User: How can a nanobody grip a largely helical surface where charged side chains sit among hydrophobic ones? The target is a stress-response A/B barrel domain-containing protein from Helotiales incertae sedis.

Target sequence: MIPIKVCKRMLALRQNCIHPTTKEPYIVDSTGGRDNSPEGHQGAFSHAFVSHFRNEEDRRYYLEEDPAHLAFVESLKDIIQNVRVVDYTPDVF

Starting nanobody: QVQLQESGGGLVQPGGSLRLSCAASGSVSLFYAFGWYRQPPGKQREWVATIFRSGLIKYADSVKGRFAISRDNAKNTVYLQMNDLKPEDTAVYYCNAGDPEDQSWGQGTQVTVSS

The predicted pose of the binder on its target:
Amino acid sequence: MIPIKVCKRMLALRQNCIHPTTKEPYIVDSTGGRDNSPEGHQGAFSHAFVSHFRNEEDRRYYLEEDPAHLAFVESLKDIIQNVRVVDYTPDVF
Amino acid sequence: QVQLQESGGGLVQPGGSLRLSCAASGSVSLFYAFGWYRQPPGKQREWVATIFRSGLIKYADSVKGRFAISRDNAKNTVYLQMNDLKPEDTAVYYCNAGDPEDQSWGQGTQVTVSS
Repeated sequence: MIPIKVCKRMLALRQNCIHPTTKEPYIVDSTGGRDNSPEGHQGAFSHAFVSHFRNEEDRRYYLEEDPAHLAFVESLKDIIQNVRVVDYTPDVF
Repeated sequence: QVQLQESGGGLVQPGGSLRLSCAASGSVSLFYAFGWYRQPPGKQREWVATIFRSGLIKYADSVKGRFAISRDNAKNTVYLQMNDLKPEDTAVYYCNAGDPEDQSWGQGTQVTVSS
């Protein structure tokens, strides 16, 4: 069970992650919520979040360098049990 | 509540060095990240360096190899060693502590690199 405070911190990254060149937020869109699947196929996961980036360079910066994102990752250390990440480009199958 | 106070700024020639200090009035071990930011004249504040609770360190590309961040938990102090200073490094330097939602900022210390 992820505290609502942590969920809000995740969504706040859209405002807090700042592009190193433009000095403006660079996450195009970010959504998330608690699982409400009626079929029960969610496994051990209670929440899902989706973040959209304009390009792979912005995603790389987010993952490897962005101090707001990395501080958030540090804050999760003993809070969450399971993380699974899938990265994709829309319409590429 | 954590209060942050920067010191160590001043006037320095290009190629020179300065060490900034950020003293915290509370326990620095409670915060996930400590960072340095700077605001050049007439420009937006920009990120410089961060040291995380885990010991991980990250730098902005413009300062890599010239600046070094460190932490002394016993003194509740974070340092920024600035070497090979350039006119572009002229700015008010701010330290920052906390997480994305609840950040603490210092008042800032002026660094001027005159050519």

Expert: It has to cover the hydrophobic groups while leaving the charges paired or exposed to water. Every structure and outcome here is a computational prediction, with no assay behind it. Numbering runs sequentially along each chain, not by an antibody scheme. Each step alters the working design, meaning the best so far.

User: The start has no reliable pose, so its contacts are unknown. How does it bind with Y32W in CDR1 plus S54D and Y59G in CDR2?

Expert: It is predicted to bind more weakly. The variant also lacks a dependable pose, so no contacts explain the loss.

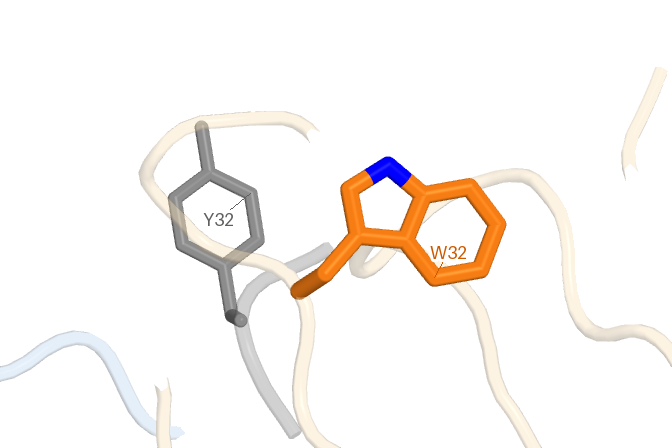
Y32W, with no target residue near enough to draw; close-ups show old side chains in gray, new ones in orange and target residues in blue. Throughout, dashed lines are the polar contacts of just the one model drawn; the description keeps to bonds found in a majority of the models.

User: Do S54K and Y59F, again with no known contacts, reduce the starting design's hold?

Expert: Yes, the predicted hold is reduced, and the pose stays uncertain. Neither charge at binder position 54 has helped, though both came with other substitutions.

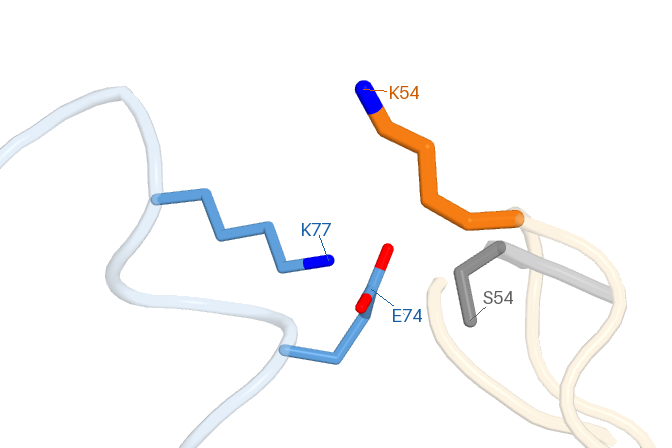
S54K beside target E74 and K77.

User: How does the start fare with L30S and Y32N, both in CDR1?

Expert: Far better in the prediction, and a credible pose appears. Binder N32 rests against target E74 and S75, while S30 makes no lasting contact. Smaller, polar side chains may let the loop settle against the helix, but their contributions cannot be separated. This becomes the working design.

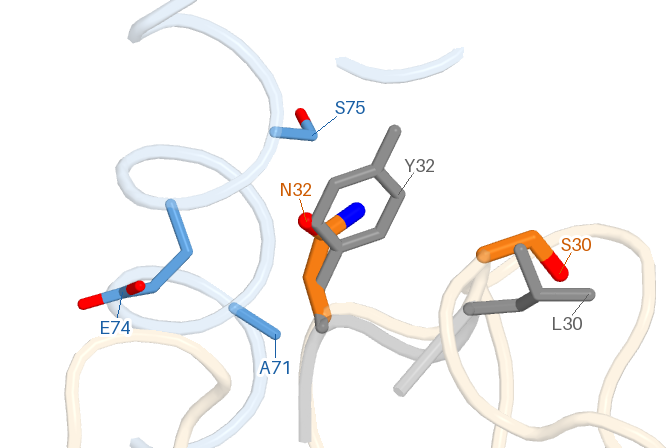
Y32N and L30S with target A71, E74 and S75.

User: In CDR2, F52 lies against target L70, A71 and E74, and S54 hydrogen-bonds to E74 through backbone and side chain. With F52Y and S54P, does the binder hold on as well?

Expert: No, its modelled hold is much poorer, with no trustworthy pose. Proline lacks both the backbone NH and the hydroxyl, and tyrosine brings a polar group to a partly hydrophobic patch. Either could be responsible.

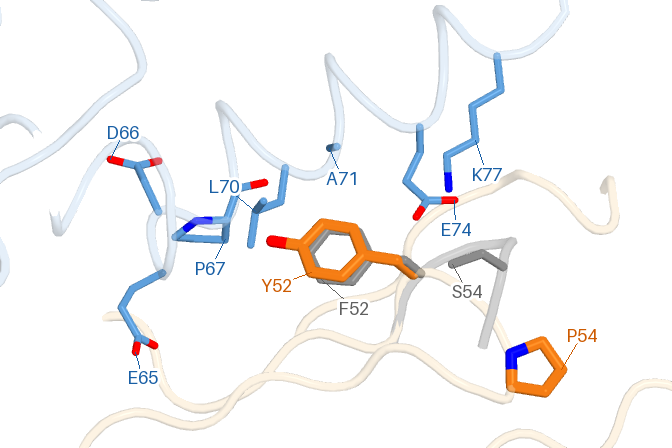
F52Y and S54P near target L70, A71, E74 and K77.

User: CDR3's E101 forms salt bridges with target K5 and R9 and leans on R9. Does binding drop with E101Q?

Expert: Yes, predicted binding drops sharply, and the pose becomes unreliable. Glutamine keeps the shape but removes the charge, suggesting that this basic patch needs an acidic partner.

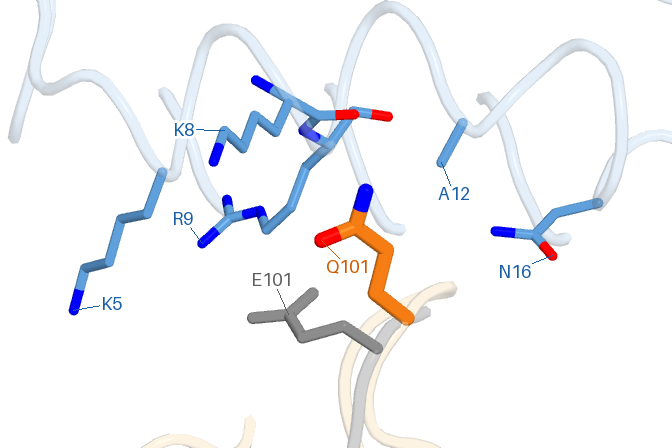
E101Q with target K5, K8 and R9.

User: CDR2's L56 only grazes target E74. Does L56G make the binder less sticky?

Expert: Yes, it is expected to be much less sticky, with no settled pose. So faint a contact hardly explains that; glycine may make the loop too flexible.

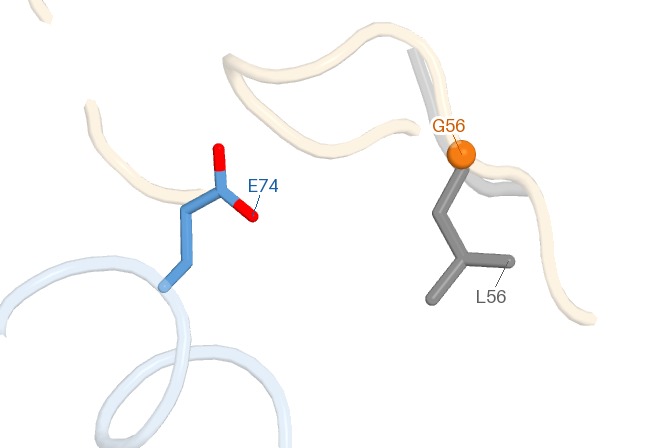
L56G beside target E74.

User: In CDR1, A33 brushes target A71 and F34 has no stable contact. CDR2's R53 hydrogen-bonds to the E74 backbone and pairs with D78. How does the variant with A33V, F34L and R53K bind?

Expert: Much more weakly than the working design, by prediction, and without a clear pose. Valine could crowd the helix, leucine could disturb the loop's support, or lysine could miss arginine's partners.

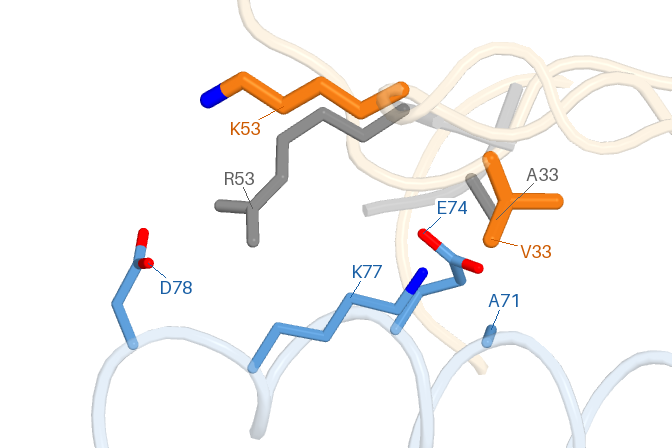
R53K and A33V near target A71, E74 and D78.

User: CDR1's F31 makes no persistent target contact. Does F31I reduce the hold?

Expert: Yes, the computed hold is greatly reduced and the pose is uncertain. Target contacts give no explanation, though the ring may brace the loop internally.

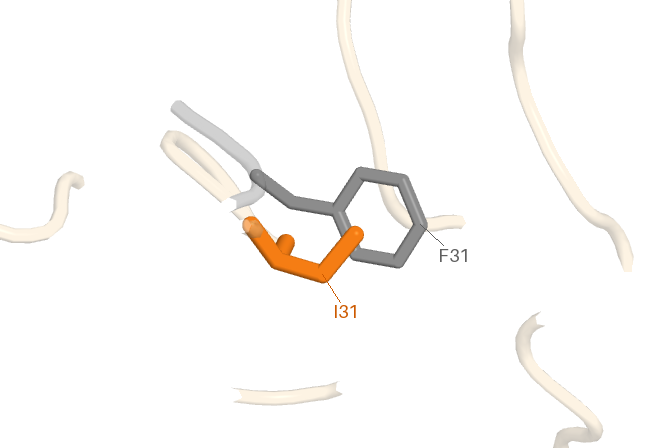
F31I, with no target residue near enough to draw.

User: CDR2's I57 has no regular contact either. How does I57L fare?

Expert: It is predicted to fare better and joins the working design. Leucine makes no steady contact, so the reason is unclear. Moving the branch away from the backbone might ease the loop's conformation.

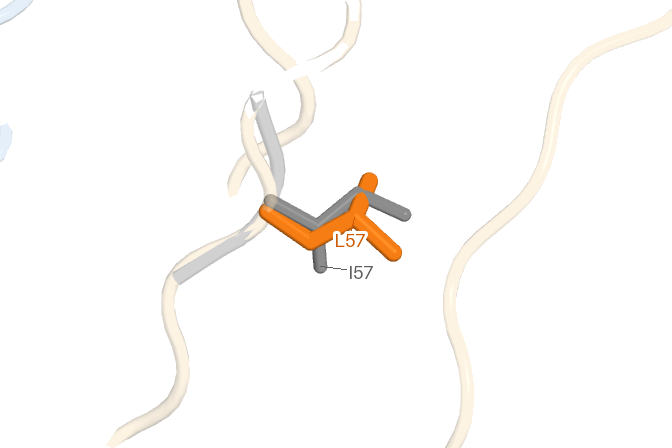
I57L, with no target residue in drawing range.

User: Binder N32 touches target E74 and S75, A33 sits on A71, and R53 still engages E74 and D78. With N32H, A33L and R53S, is the hold as good?

Expert: No, the predicted hold is far weaker, and no convincing pose remains. Serine cannot form the salt bridge, and leucine may be too large against A71. Histidine's own effect is hidden among these.

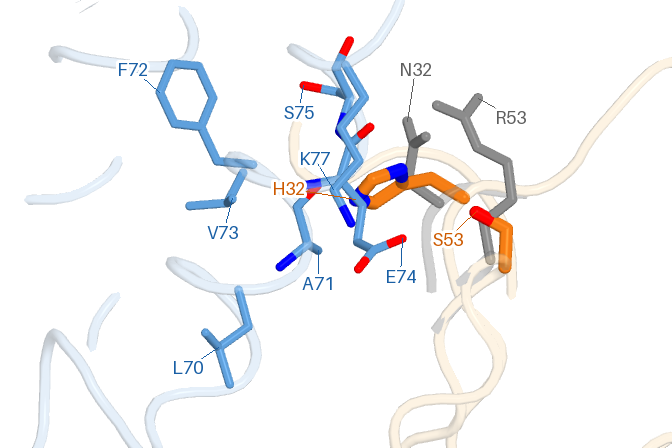
N32H and R53S near target A71, E74, S75 and K77.

User: CDR3's G98 has no lasting target contact. Does binding drop with G98A?

Expert: No, predicted binding holds about steady. The new methyl meets target P67 and the pose shifts. Binder Y37 gains the E65 backbone and P67, and N32 gains A71. Meanwhile binder E46 loses its salt bridge to K23, W47 leaves P67, and F52 leaves A71. These trades may cancel, and the working design keeps glycine.

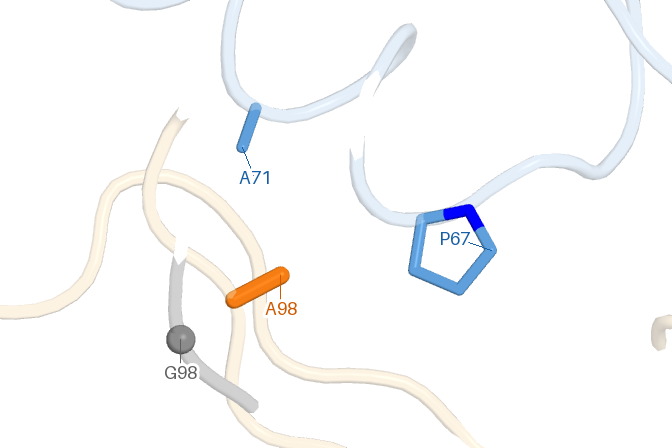
G98A with target P67 and A71.

User: Does R53K alone, at the arginine that contacts target E74 and D78, make the binder less sticky?

Expert: Yes, much less sticky in the model. Lysine merely skims E74, losing the hydrogen bond and the D78 salt bridge. In this version of the loop, arginine's longer reach and broad guanidinium group seem to matter beyond charge.

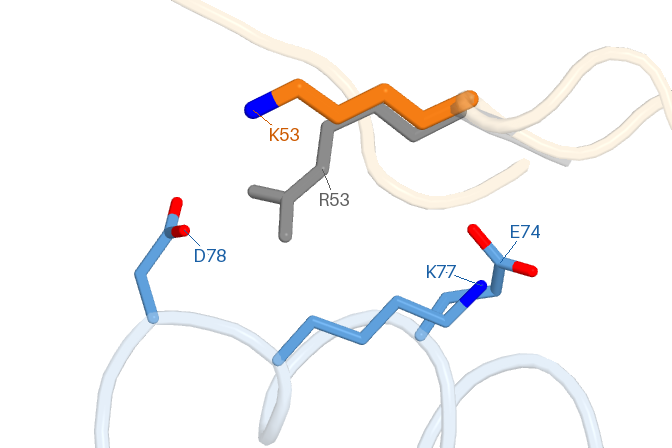
R53K with target E74, K77 and D78.

User: CDR3's D102 makes no consistent target contact. How does the D102N variant bind?

Expert: Far more weakly, as computed. Asparagine also finds no steady partner. The pose shifts as it does with G98A, which is roughly neutral, so the contacts do not explain the loss. The charge may help organize CDR3.

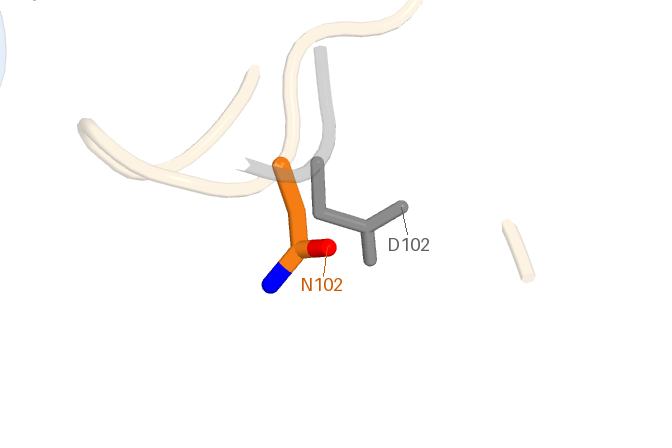
D102N, with no target residue close enough to show.

User: With L57 now present, F31 still lacks a steady contact. Does F31I reduce the hold here?

Expert: Yes, the predicted hold is again greatly reduced, with no dependable pose. The repeat supports a structural role for the ring.

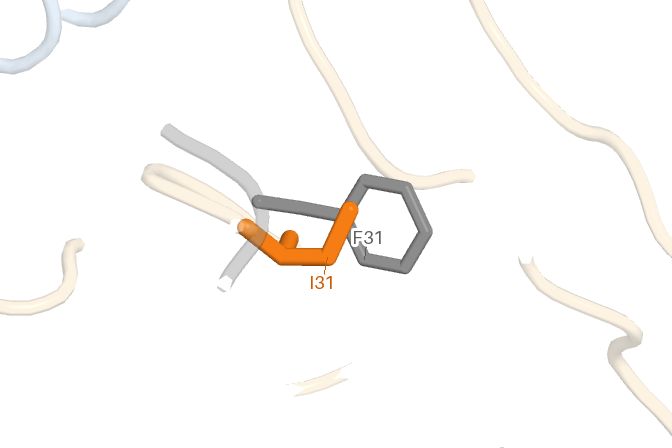
F31I, with no target residue in drawing range.

User: CDR3's D99 and E101 both form salt bridges with target R9, and D99 also rests against it. How do D99H and E101D fare together?

Expert: Far worse, the prediction says. D101 keeps a salt bridge and lies against R9, but H99 only brushes R9, A68 and A71. The pose shifts, with binder N32 trading S75 for A71. Losing an acid beside R9 is a plausible cause, though the shorter side chain at 101 may contribute.

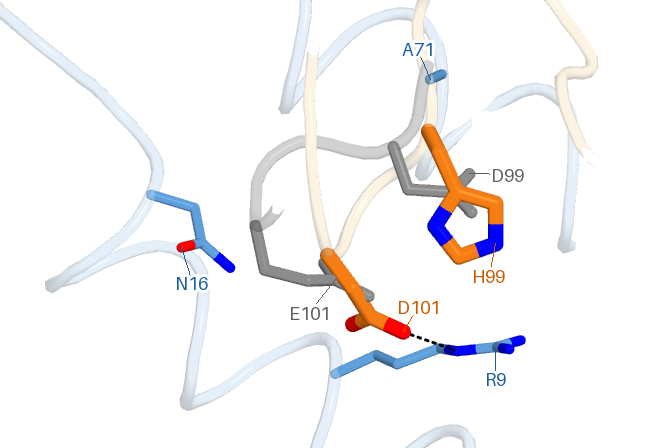
D99H and E101D with target R9, N16 and A71.

User: Binder N32 lies on target E74 and S75, R53 engages E74 and D78, and L56 now has no steady contact. With N32H, R53K and L56S, does the binder hold on as well?

Expert: Yes, it is predicted to hold even better, and all three enter the working design. H32 covers A71 as well as E74 and S75. K53 hydrogen-bonds to E74 through its own backbone, without the D78 salt bridge, and S56 grazes K77.

The pose shifts: framework Y37 gains target E65 and P67, and Q44 reaches P20, while the E46–K23, W47–P67 and F52–A71 contacts go. Since R53K alone is costly, its partners apparently compensate, perhaps through histidine's broader packing or a reshaped CDR2.

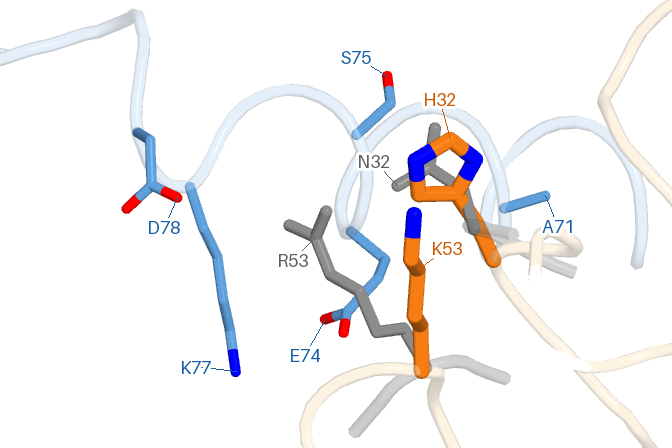
N32H and R53K with target A71, E74, S75 and D78.

User: Binder H32 covers target A71, E74 and S75, and F52 lies on L70 and E74. Does binding drop with H32Y and F52L?

Expert: Yes, modelled binding drops steeply. Tyrosine touches the same residues as histidine, but L52 loses L70. Binder Q103 gains A68, while Q44 leaves P20 and T21, and P100 leaves R9. Leucine may be too small for this patch, or tyrosine's bulk may tilt the binder.

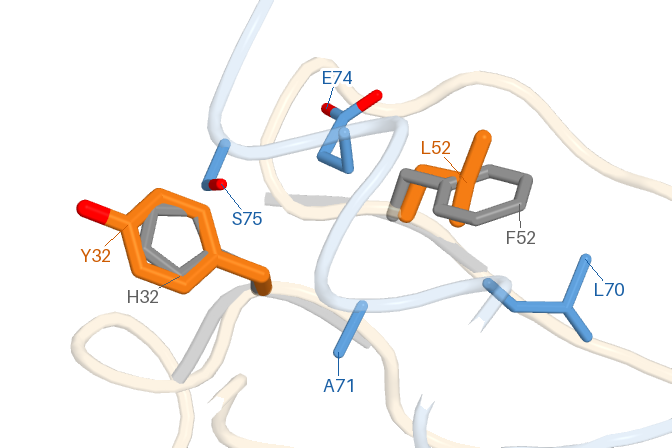
H32Y and F52L with target L70, A71, E74 and S75.

User: Binder S54 hydrogen-bonds to target E74 and K77, S56 grazes K77, and CDR3's P100 nestles among R9, A68, A71 and F72. Do S54M, S56N and P100W make it less sticky?

Expert: Yes, it is predicted to be less sticky. M54 hardly reaches E74, though N56 hydrogen-bonds to it. W100 lies against R9, F72 and S75 and makes a backbone hydrogen bond to N16, but leaves A68 and A71. The K53–E74 bond and E101–R9 salt bridge disappear. The new contacts probably cannot repay these losses.

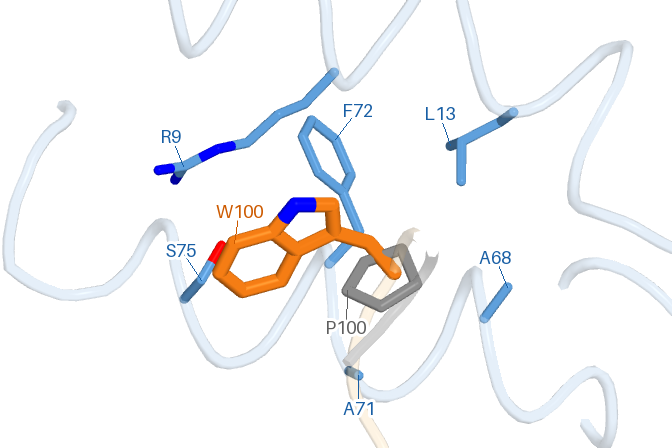
P100W with target R9, L13, F72 and S75.

User: Binder H32, F52 and S54 all meet the helix around target E74. How does the variant with H32Q, F52Q and S54W bind?

Expert: Much more weakly, by prediction, with no reliable pose. It gives up two packing rings and replaces a small hydrogen-bonding residue with a bulky one, any of which could unseat it.

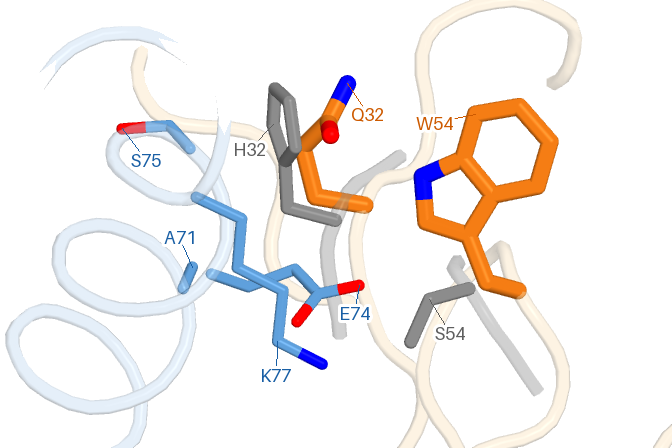
H32Q and S54W near target A71, E74, S75 and K77.

User: Which design is best overall, and what does this target want?

Expert: The best carries L30S, Y32H, R53K, L56S and I57L. It is predicted to bind far better than the start, with a confidently modelled interface.

Final sequence: QVQLQESGGGLVQPGGSLRLSCAASGSVSSFHAFGWYRQPPGKQREWVATIFKSGSLKYADSVKGRFAISRDNAKNTVYLQMNDLKPEDTAVYYCNAGDPEDQSWGQGTQVTVSS

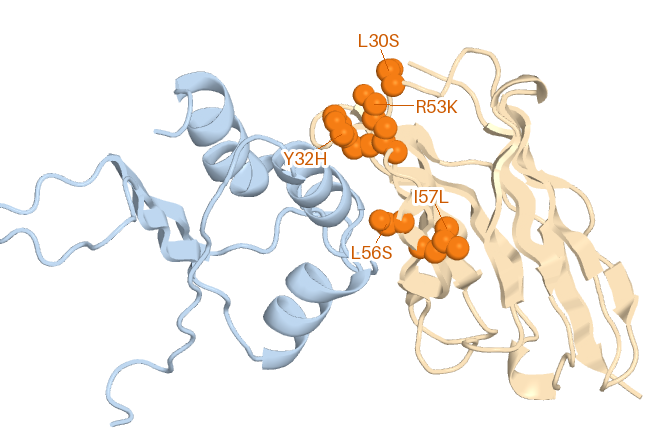
The final complex, with the target pale blue, the binder pale orange and side chains differing from the start as orange spheres.

The predictions favor a close fit along the target helix from P67 to K77. Binder H32 and a small A33 lie over A71, aromatic F52 covers L70, and the K53 backbone and a small, polar S54 hydrogen-bond to E74. Those side-chain preferences rest largely on combined substitutions, so they remain tentative.

In CDR3, they favor an acid at 101 for target R9, with compact P100 against A68, A71 and F72. Binder Y37, N96, Q103 and W105 surround target P67, while framework W47 meets E65 and Q44 meets P20 and T21, all untested by substitution.

The predictions argue against neutralizing E101 or D102, putting isoleucine at 31 or glycine at 56, and swapping arginine for lysine at 53 on its own. They favor keeping F31, L57 and D102 despite their lack of steady target contact, probably because they shape the loops that do touch it.